Client: The target has a phenylalanine on a helix, between an arginine and a leucine, and the starting antibody gathers around its ring. The protein is an OmpR/PhoB-type domain-containing protein from Actinomycetota.

Target: MANSPLGPAETAVLRVLVDRVGRVTGRPDLNRLAGLDGSERRCDAALVTLRRLLGPGSIKTIRRRGWMLSEQSVDSARFLLDSRR

Starting Fv: VH: DVQLQESGPGLVKPSQSLSLTCSVTGYSIASRYAWNWIRQFPGNKLEWMGYIFLKGVTVYNPSLKNRVSITRDTSKNQFFLKLNSVTAEDTARYYCTRFNSKAQYWGQGTLVTVSA VL: DIVMTQSQKFMSTSVGDRVSITCKASQNVRTYLAWYQQKPGQSPKLLIYSASKRFTGVPDRFTGSGSGTDFTLTINNMKSEDLADYFCQQILSSPYTFGAGTKLELK

Predicted structure:
């Protein structure tokens, strides 16, 4: 069957960001909640891929704090998660 | 103003395919919104069928068991529903919608009857 | 699938009444719940999104409440133009399922 454009790491990271809409998620929390502990490279690679899929500015980097979905991208993020099913 | 209008045959024979067009004015279907098909059965039950969004990503209701496909033609600003192997249980009013969490636009709906 | 249950199919009411329509989800849908109004011959129209937020142009006599599994649409000071079918829908995850609807009728 045709797969979603999301891989497992991207799905896990995006789910965390969608579950925490309106909140900044720091790197330790993002790794832990997405189940990517011990692999900063997988988390960073997932964020790059998600930004490419959702468009530039879709995931804000909040200096010294972490990441957050932009308000304009929340619905697209939720729809993209549905494509994994 | 965004307007959606459904069109297609109102009568389809069992075992054939149902094909509908949604024509959109006032907004580009290449945008970020999800472009949905929803149907309403006799007795008023509503069923979400699926959507297309982004650069052609689709999500379908698994209850339709791979019978459904949604496609689009951005040059005509239209998106399409195809439902294969129809039976009388597919008789319904079919709506196209633009959806996000804060706003929806619905077409007027078109009745499709599946009957020999 | 998340089943949305509207336990009353019909409700009799009078102009000026306070009316409450309930919707129960089979799983926690947080606040991803919408309410629609549908009048005869028309397509559904969004009333409430995010469980409690009124869509643009909706009169303030319509209020939504609840989270998780139990949701209520309340119409204060019911008016004759409010006679319609009312549907809830969960939009947490696909398939985005609807309740079966509640029809408001005059006594």
């Amino acid at each position: 069957m045709a797969n979603s454009p999301l891989g497992p790491a991207e799905t896990a990271v995006l789910r965390v960001l969608v579950d925490r809409v309106g909140r900044v998620t720091g790197r330790p929390d993002l790794n832990r909640l997405a189940g990517l502990d011990g692999s900063e490279r997988r988390c960073d690679a997932a964020l790059v891929t998600l930004r490419r899929l959702l468009g530039p500015g879709s995931i804000k980097t909040i200096r010294r704090r972490g990441w957050m979905l932009s308000e304009q991208s929340v619905d697209s993020a939720r729809f993209l998660l549905d494509s994994r099913r | 103003d965004v307007q959606l209008q459904e069109s297609g045959p109102g009568l389809v024979k069992p075992s054939q395919s149902l094909s509908l067009t949604c024509s959109v004015t006032g907004y580009s279907i290449a945008s970020r919104y999800a472009w949905n098909w929803i149907r309403q059965f006799p007795g008023n039950k509503l069923e979400w069928m699926g959507y297309i969004f982004l650069k052609g990503v689709t999500v379908y209701n698994p209850s339709l068991k791979n019978r459904v496909s949604i496609t689009r033609d951005t040059s005509k600003n239209q998106f399409f529903l195809k439902l294969n192997s129809v039976t009388a249980e597919d008789t319904a009013r079919y709506y196209c919608t633009r959806f996000n969490s804060k706003a929806q636009y619905w077409g007027q709906g078109t009745l499709v009857t599946v009957s020999a | 699938d998340i089943v949305m249950t509207q336990s009353q199919k019909f409700m009799s009411t009078s102009v000026g009444d306070r009316v409450s329509i309930t919707c129960k989800a089979s799983q926690n849908v947080r606040t991803y719940l919408a309410w629609y109004q549908q009048k005869p011959g028309q397509s559904p129209k969004l009333l409430i999104y995010s469980a409690s937020k009124r869509f643009t142009g909706v009169p303030d006599r319509f209020t939504g409440s609840g989270s998780g599994t139990d949701f209520t649409l309340t119409i204060n000071n019911m008016k004759s133009e409010d006679l319609a079918d009312y549907f809830c829908q969960q939009i947490l995850s696909s398939p985005y399922t609807f309740g079966a609807g509640t029809k408001l009728e005059l006594k």

Consultant: That is target F79, numbering sequentially along each chain. Heavy-chain A34, Y51, F53 and F99 surround it, while the light chain meets target R78, D82 and R85. Every structure and binding effect here is predicted, and none is measured.

Client: Light-chain L92, in CDR-L3, only grazes target R78. What's the predicted binding outcome of L92I?

Consultant: No meaningful shift. I92 hydrogen-bonds to R78 through its backbone, which needs no particular side chain, so the two similar hydrophobic residues seem interchangeable.

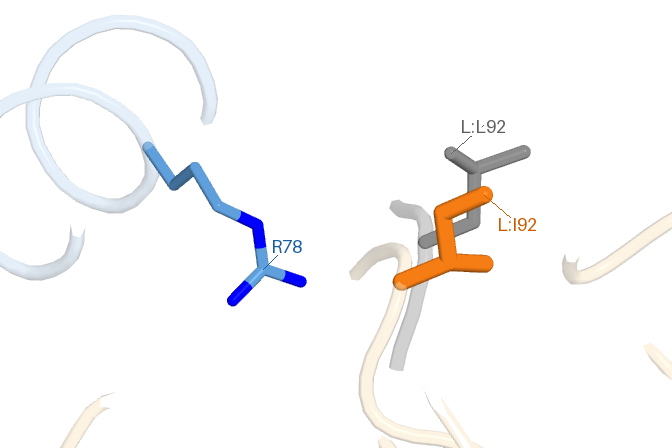
Light-chain L92I beside target R78, with the old side chain gray, the new one orange and target residues blue. Each close-up shows one of several predicted models, with close polar atoms joined by dashes; the description keeps to bonds found in a majority of the models.

Client: The backbone of light-chain S94 hydrogen-bonds to target R85. Is complex formation predicted to be favoured or disfavoured by S94N?

Consultant: Neither. The backbone of N94 bonds to target D82 instead, and the residue rests against it. One polar contact apparently substitutes for another.

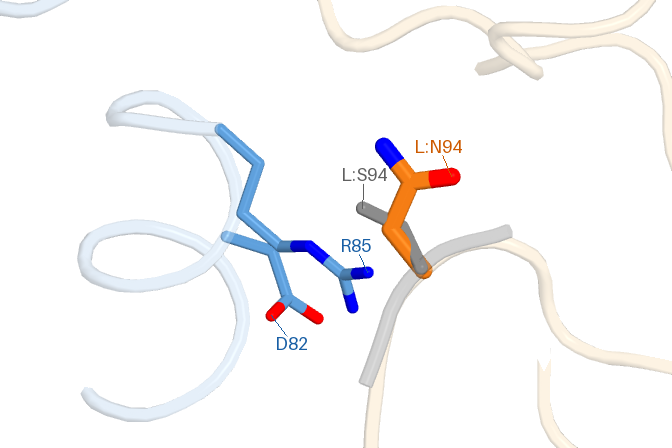
Light-chain S94N with target D82 and R85.

Client: Heavy-chain V59, in CDR-H2, lies against target S83. I'd like to learn whether the V59A mutant is expected to keep, gain or lose binding.

Consultant: Likely to keep it. Alanine still reaches S83, suggesting that valine's extra methyl groups add little.

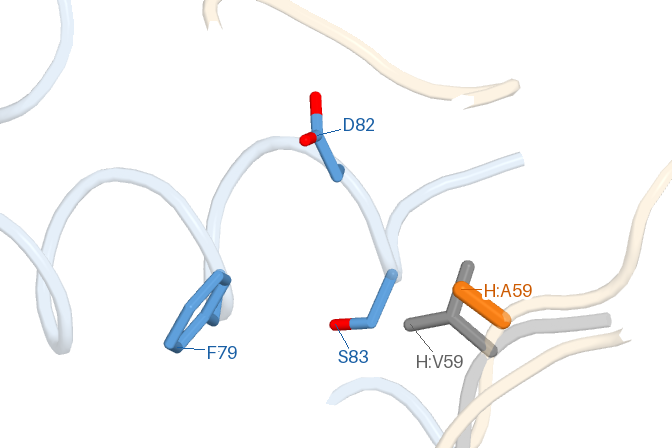
Heavy-chain V59A with target F79, D82 and S83.

Client: Heavy-chain F53, in the same loop, covers target S76, F79 and L80. Explain whether F53R gains or loses predicted affinity compared with the current lead.

Consultant: It loses a great deal, and no reliable binding pose emerges. A flexible, charged arginine is probably a poor replacement for a flat ring on this largely nonpolar patch.

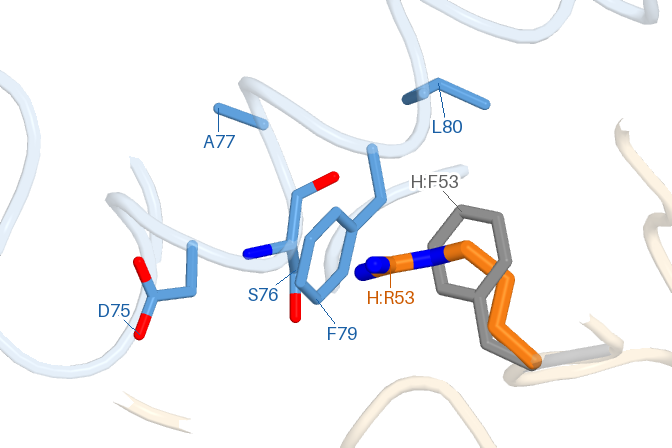
Heavy-chain F53R laid onto the earlier pose, with target D75, S76, A77, F79 and L80.

Client: Light-chain P95 has no lasting contact with the target. What does the modelling give for P95I?

Consultant: A large reduction in predicted binding, with the placement of the antibody left uncertain. Contacts don't explain it. Proline restricts the backbone, and may hold CDR-L3 in the shape its neighbours need to reach the target.

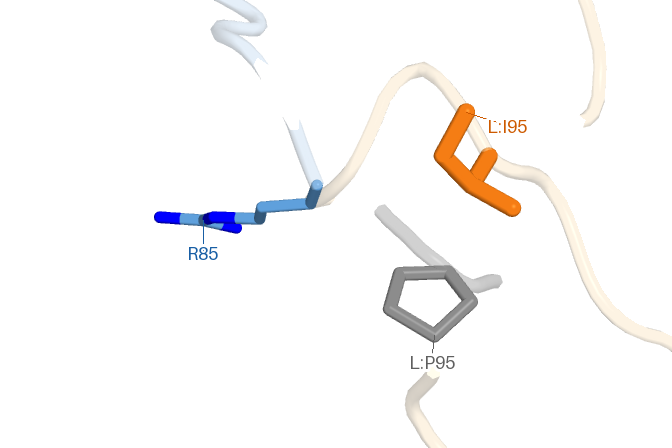
Light-chain P95I with target R85.

Client: Heavy-chain A103, in CDR-H3, also makes no steady contact. Does A103S favour or disfavour the modelled complex?

Consultant: It favours it, and this mutant becomes the current lead. Serine makes no steady contact either, so the cause is unclear. Its hydroxyl might help settle the loop that meets target D75 and F79.

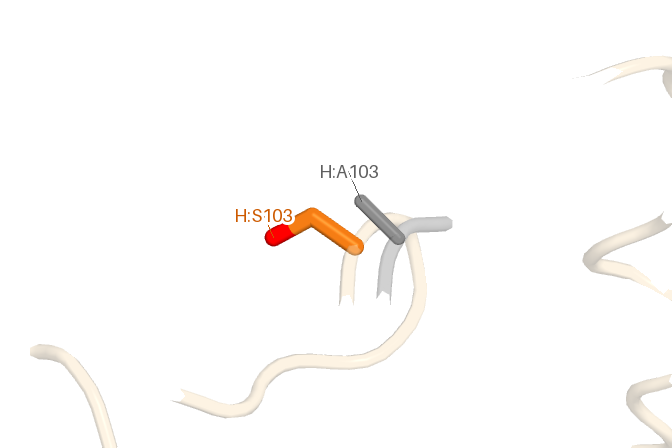
Heavy-chain A103S, with no target residue close enough to be drawn.

Client: Light-chain Y32, in CDR-L1, leans on target R78. Should we expect Y32R to keep, gain or lose binding?

Consultant: It is likely to lose binding. The new arginine puts positive charge near R78, and the backbone hydrogen bonds from light-chain I91 and L92 to R78 disappear. An aromatic ring suits an arginine partner, whereas a like charge plausibly pushes it out of place.

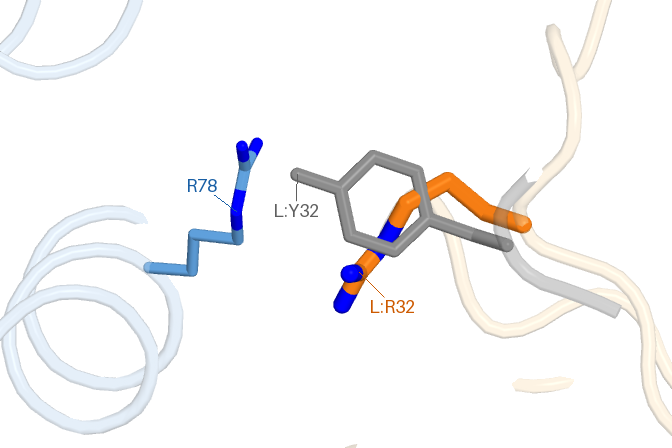
Light-chain Y32R with target R78.

Client: Light-chain I91 bonds to target R78 through its backbone. Does I91S gain or lose computed affinity against the current lead?

Consultant: It loses affinity, and its pose is uncertain. Serine has the same backbone atoms, so my inference is that isoleucine's hydrophobic bulk helps position them.

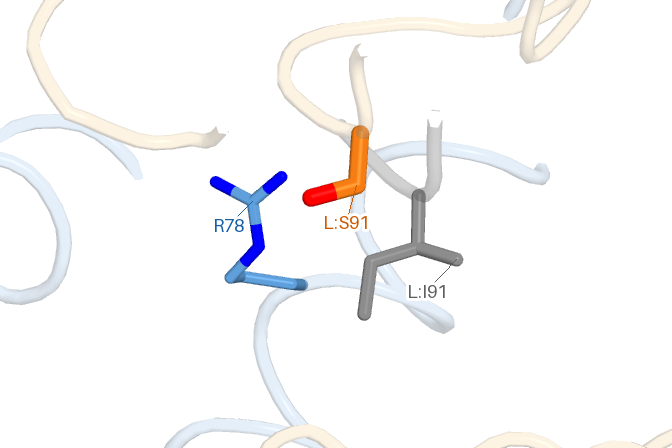
Light-chain I91S with target R78.

Client: In the current lead, heavy-chain V59 touches target D82 and S83. What's the predicted outcome of V59Y?

Consultant: No appreciable shift. Yet tyrosine contacts target F79, L80, D82 and S83, hydrogen-bonding to S83 and to the backbones of F79 and L80. With alanine, valine and tyrosine all faring alike, the position looks permissive, and added contacts need not mean better predicted binding.

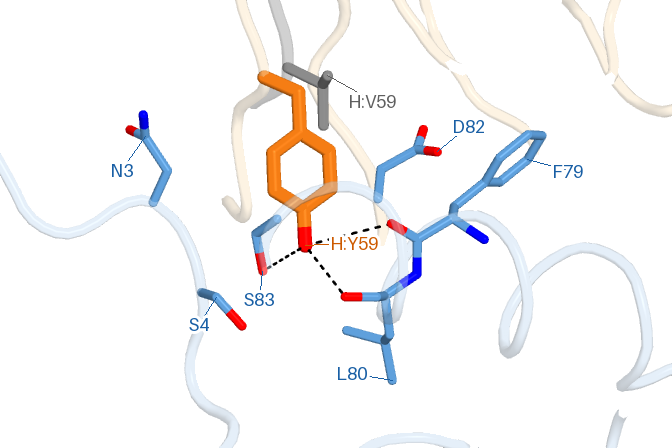
Heavy-chain V59Y with target N3, S4, F79, L80, D82 and S83.

Client: Heavy-chain A34, in CDR-H1, sits against target F79. Is the complex predicted to be favoured or disfavoured by A34K?

Consultant: Strongly disfavoured, with no dependable pose. Alanine's small methyl presumably leaves room for the target's ring, while lysine would crowd that space and bury a charge.

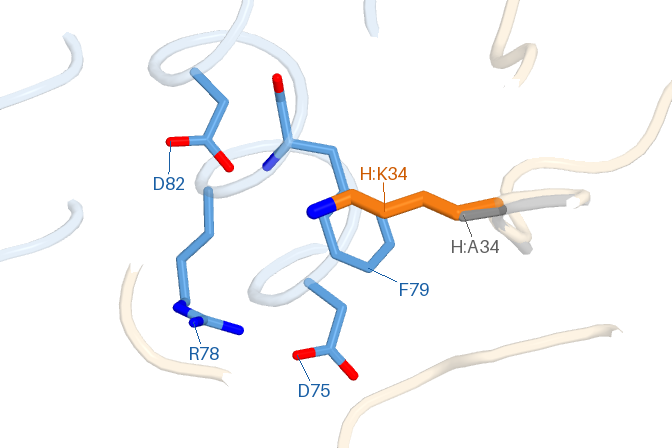
Heavy-chain A34K laid onto the earlier pose, with target D75, R78, F79 and D82.

Client: Heavy-chain F53 contacts target S76, F79 and L80, and heavy-chain F99, in CDR-H3, also meets F79. Is a mutant with both F53L and F99I expected to keep, gain or lose binding?

Consultant: Likely to lose it by a wide margin, and it finds no convincing pose. Both replacements are hydrophobic, which suggests that ring shape and size matter around F79. The loss can't be assigned to either change alone.

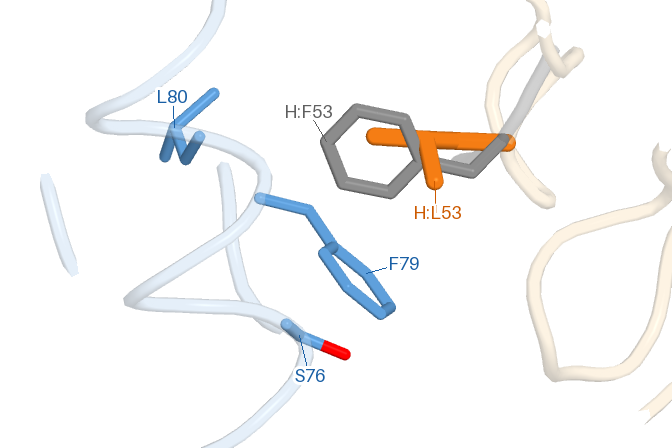
Heavy-chain F53L from the double mutant laid onto the earlier pose, with target S76, F79 and L80.

Client: Take that same heavy-chain F53, over target S76, F79 and L80. Explain whether F53Y gains or loses predicted affinity.

Consultant: It loses heavily, again without a trustworthy pose. The ring survives, so the added hydroxyl may lack room or a bonding partner. Together with the arginine and leucine mutants, this points to a snug, nonpolar fit for phenylalanine.

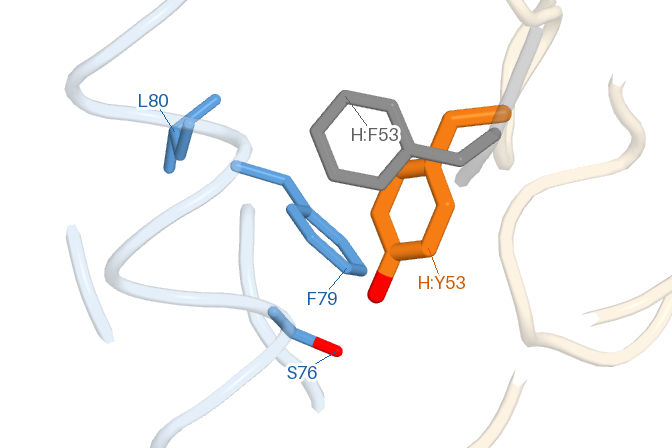
Heavy-chain F53Y laid onto the earlier pose, with target S76, F79 and L80.

Client: Heavy-chain K55, in CDR-H2, just brushes target R52. What's the computed binding outcome of K55Y?

Consultant: An improvement, so it joins A103S in the current lead. Tyrosine rests on target L53 and hydrogen-bonds to its backbone, and heavy-chain N100 gains contact with target F79. The ring and hydroxyl appear to suit this edge of the site, and removing a positive charge near R52 may also help.

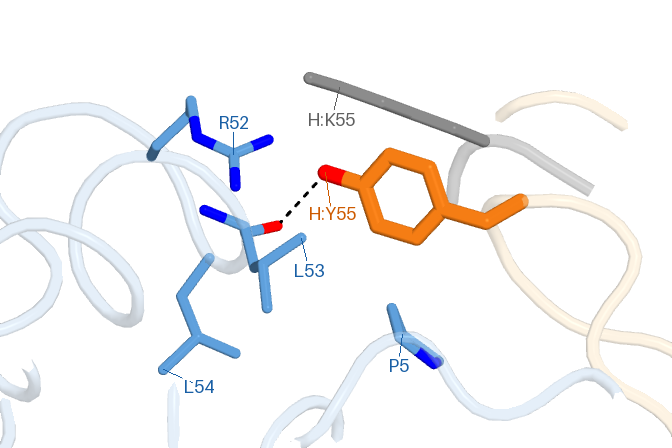
Heavy-chain K55Y with target P5, R52, L53 and L54.

Client: Heavy-chain G56 has no steady contact, and light-chain S93 skims target R85. Do heavy-chain G56D and light-chain S93E together favour or disfavour the predicted complex?

Consultant: They favour it, and both are carried into the current lead. D56 only grazes target N3, and E93 only grazes R85, so direct contacts explain little. Added negative charge may complement this arginine-rich target, but the two contributions can't be separated.

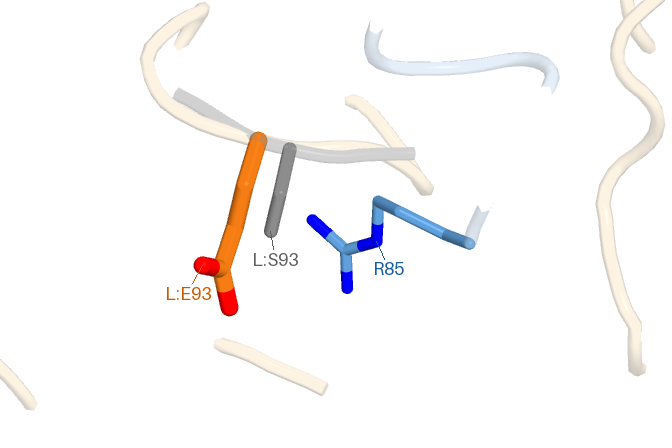
Light-chain S93E from the double mutant, with target R85.

Client: Heavy-chain Y51 lies against target F79 and hydrogen-bonds to its backbone and to target D82. Heavy-chain N100 touches target D75 and F79. Is the mutant with Y51K and N100S expected to keep, gain or lose binding?

Consultant: Likely to lose binding. K51 forms a salt bridge with D82, and heavy-chain V57 picks up target S83. However, K51 gives up the F79 contacts, and S100 hardly reaches D75 or F79. The new charge pair apparently can't repay the looser packing, though either change could be responsible.

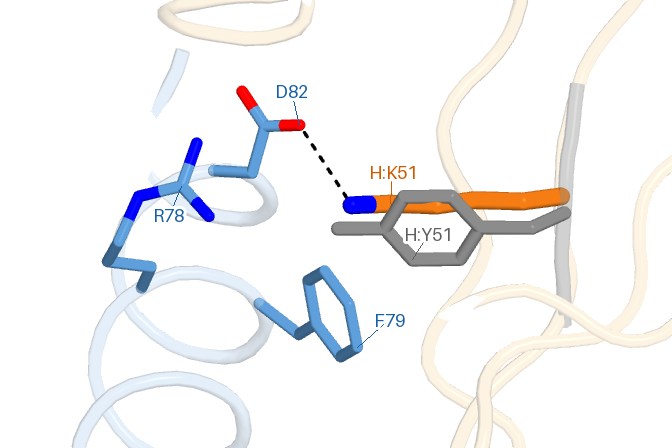
Heavy-chain Y51K from the double mutant, with target R78, F79 and D82.

Client: Heavy-chain D56 makes only glancing contact with target N3. Does D56K gain or lose predicted affinity relative to the current lead?

Consultant: It loses a great deal, and no firm pose is found. So light a contact doesn't account for that. Since glycine and aspartate are both accommodated, lysine's length or positive charge is the likely problem. This fits the charge idea without proving that G56D drives the earlier gain.

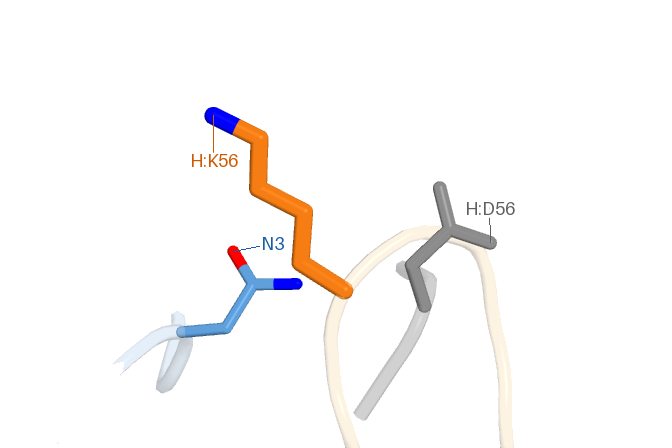
Heavy-chain D56K laid onto the earlier pose, with target N3.

Client: Which design comes out best overall?

Consultant: The one carrying heavy-chain A103S, K55Y and G56D with light-chain S93E. It is predicted to bind far better than the starting antibody, and its modelled interface is confident.

Final Fv: VH: DVQLQESGPGLVKPSQSLSLTCSVTGYSIASRYAWNWIRQFPGNKLEWMGYIFLYDVTVYNPSLKNRVSITRDTSKNQFFLKLNSVTAEDTARYYCTRFNSKSQYWGQGTLVTVSA VL: DIVMTQSQKFMSTSVGDRVSITCKASQNVRTYLAWYQQKPGQSPKLLIYSASKRFTGVPDRFTGSGSGTDFTLTINNMKSEDLADYFCQQILESPYTFGAGTKLELK

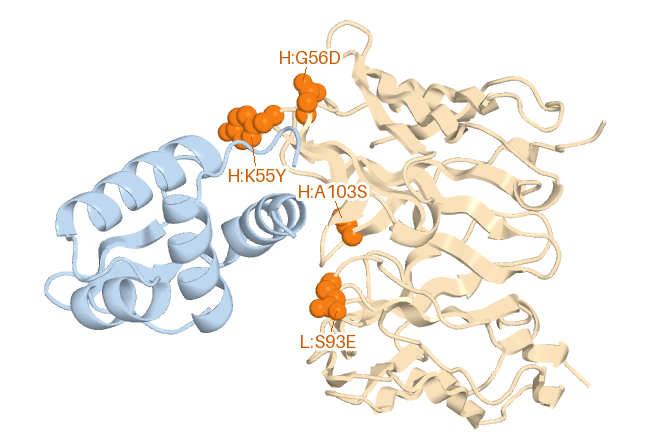
The whole final complex, with the target pale blue, the binder pale orange and the side chains that differ from the start as orange spheres.

Client: So what does this target want from a binder?

Consultant: The predictions favour enclosing target F79 with a small residue at heavy-chain 34, phenylalanine at heavy-chain 53, and the rings of heavy-chain Y51 and F99, although those two are only changed in double mutants. Heavy-chain N100 and S101 hold target D75. Target R78 suits aromatic light-chain Y32 and backbone bonds from light-chain 91 and 92, apparently supported by light-chain I91's bulk and P95's rigidity. Light-chain S94 and Y96 supply hydrogen bonds to target D82.

Around that core, the predictions favour tyrosine at heavy-chain 55 against target L53, serine at heavy-chain 103, and the acidic pair of heavy-chain D56 and light-chain E93. Heavy-chain 59 and light-chain 92 and 94 tolerate the changes tried. What they disfavour is disturbing the rings around target F79, replacing light-chain P95, shrinking light-chain I91, or placing a long, positive side chain at heavy-chain 34, 53 or 56 or light-chain 32.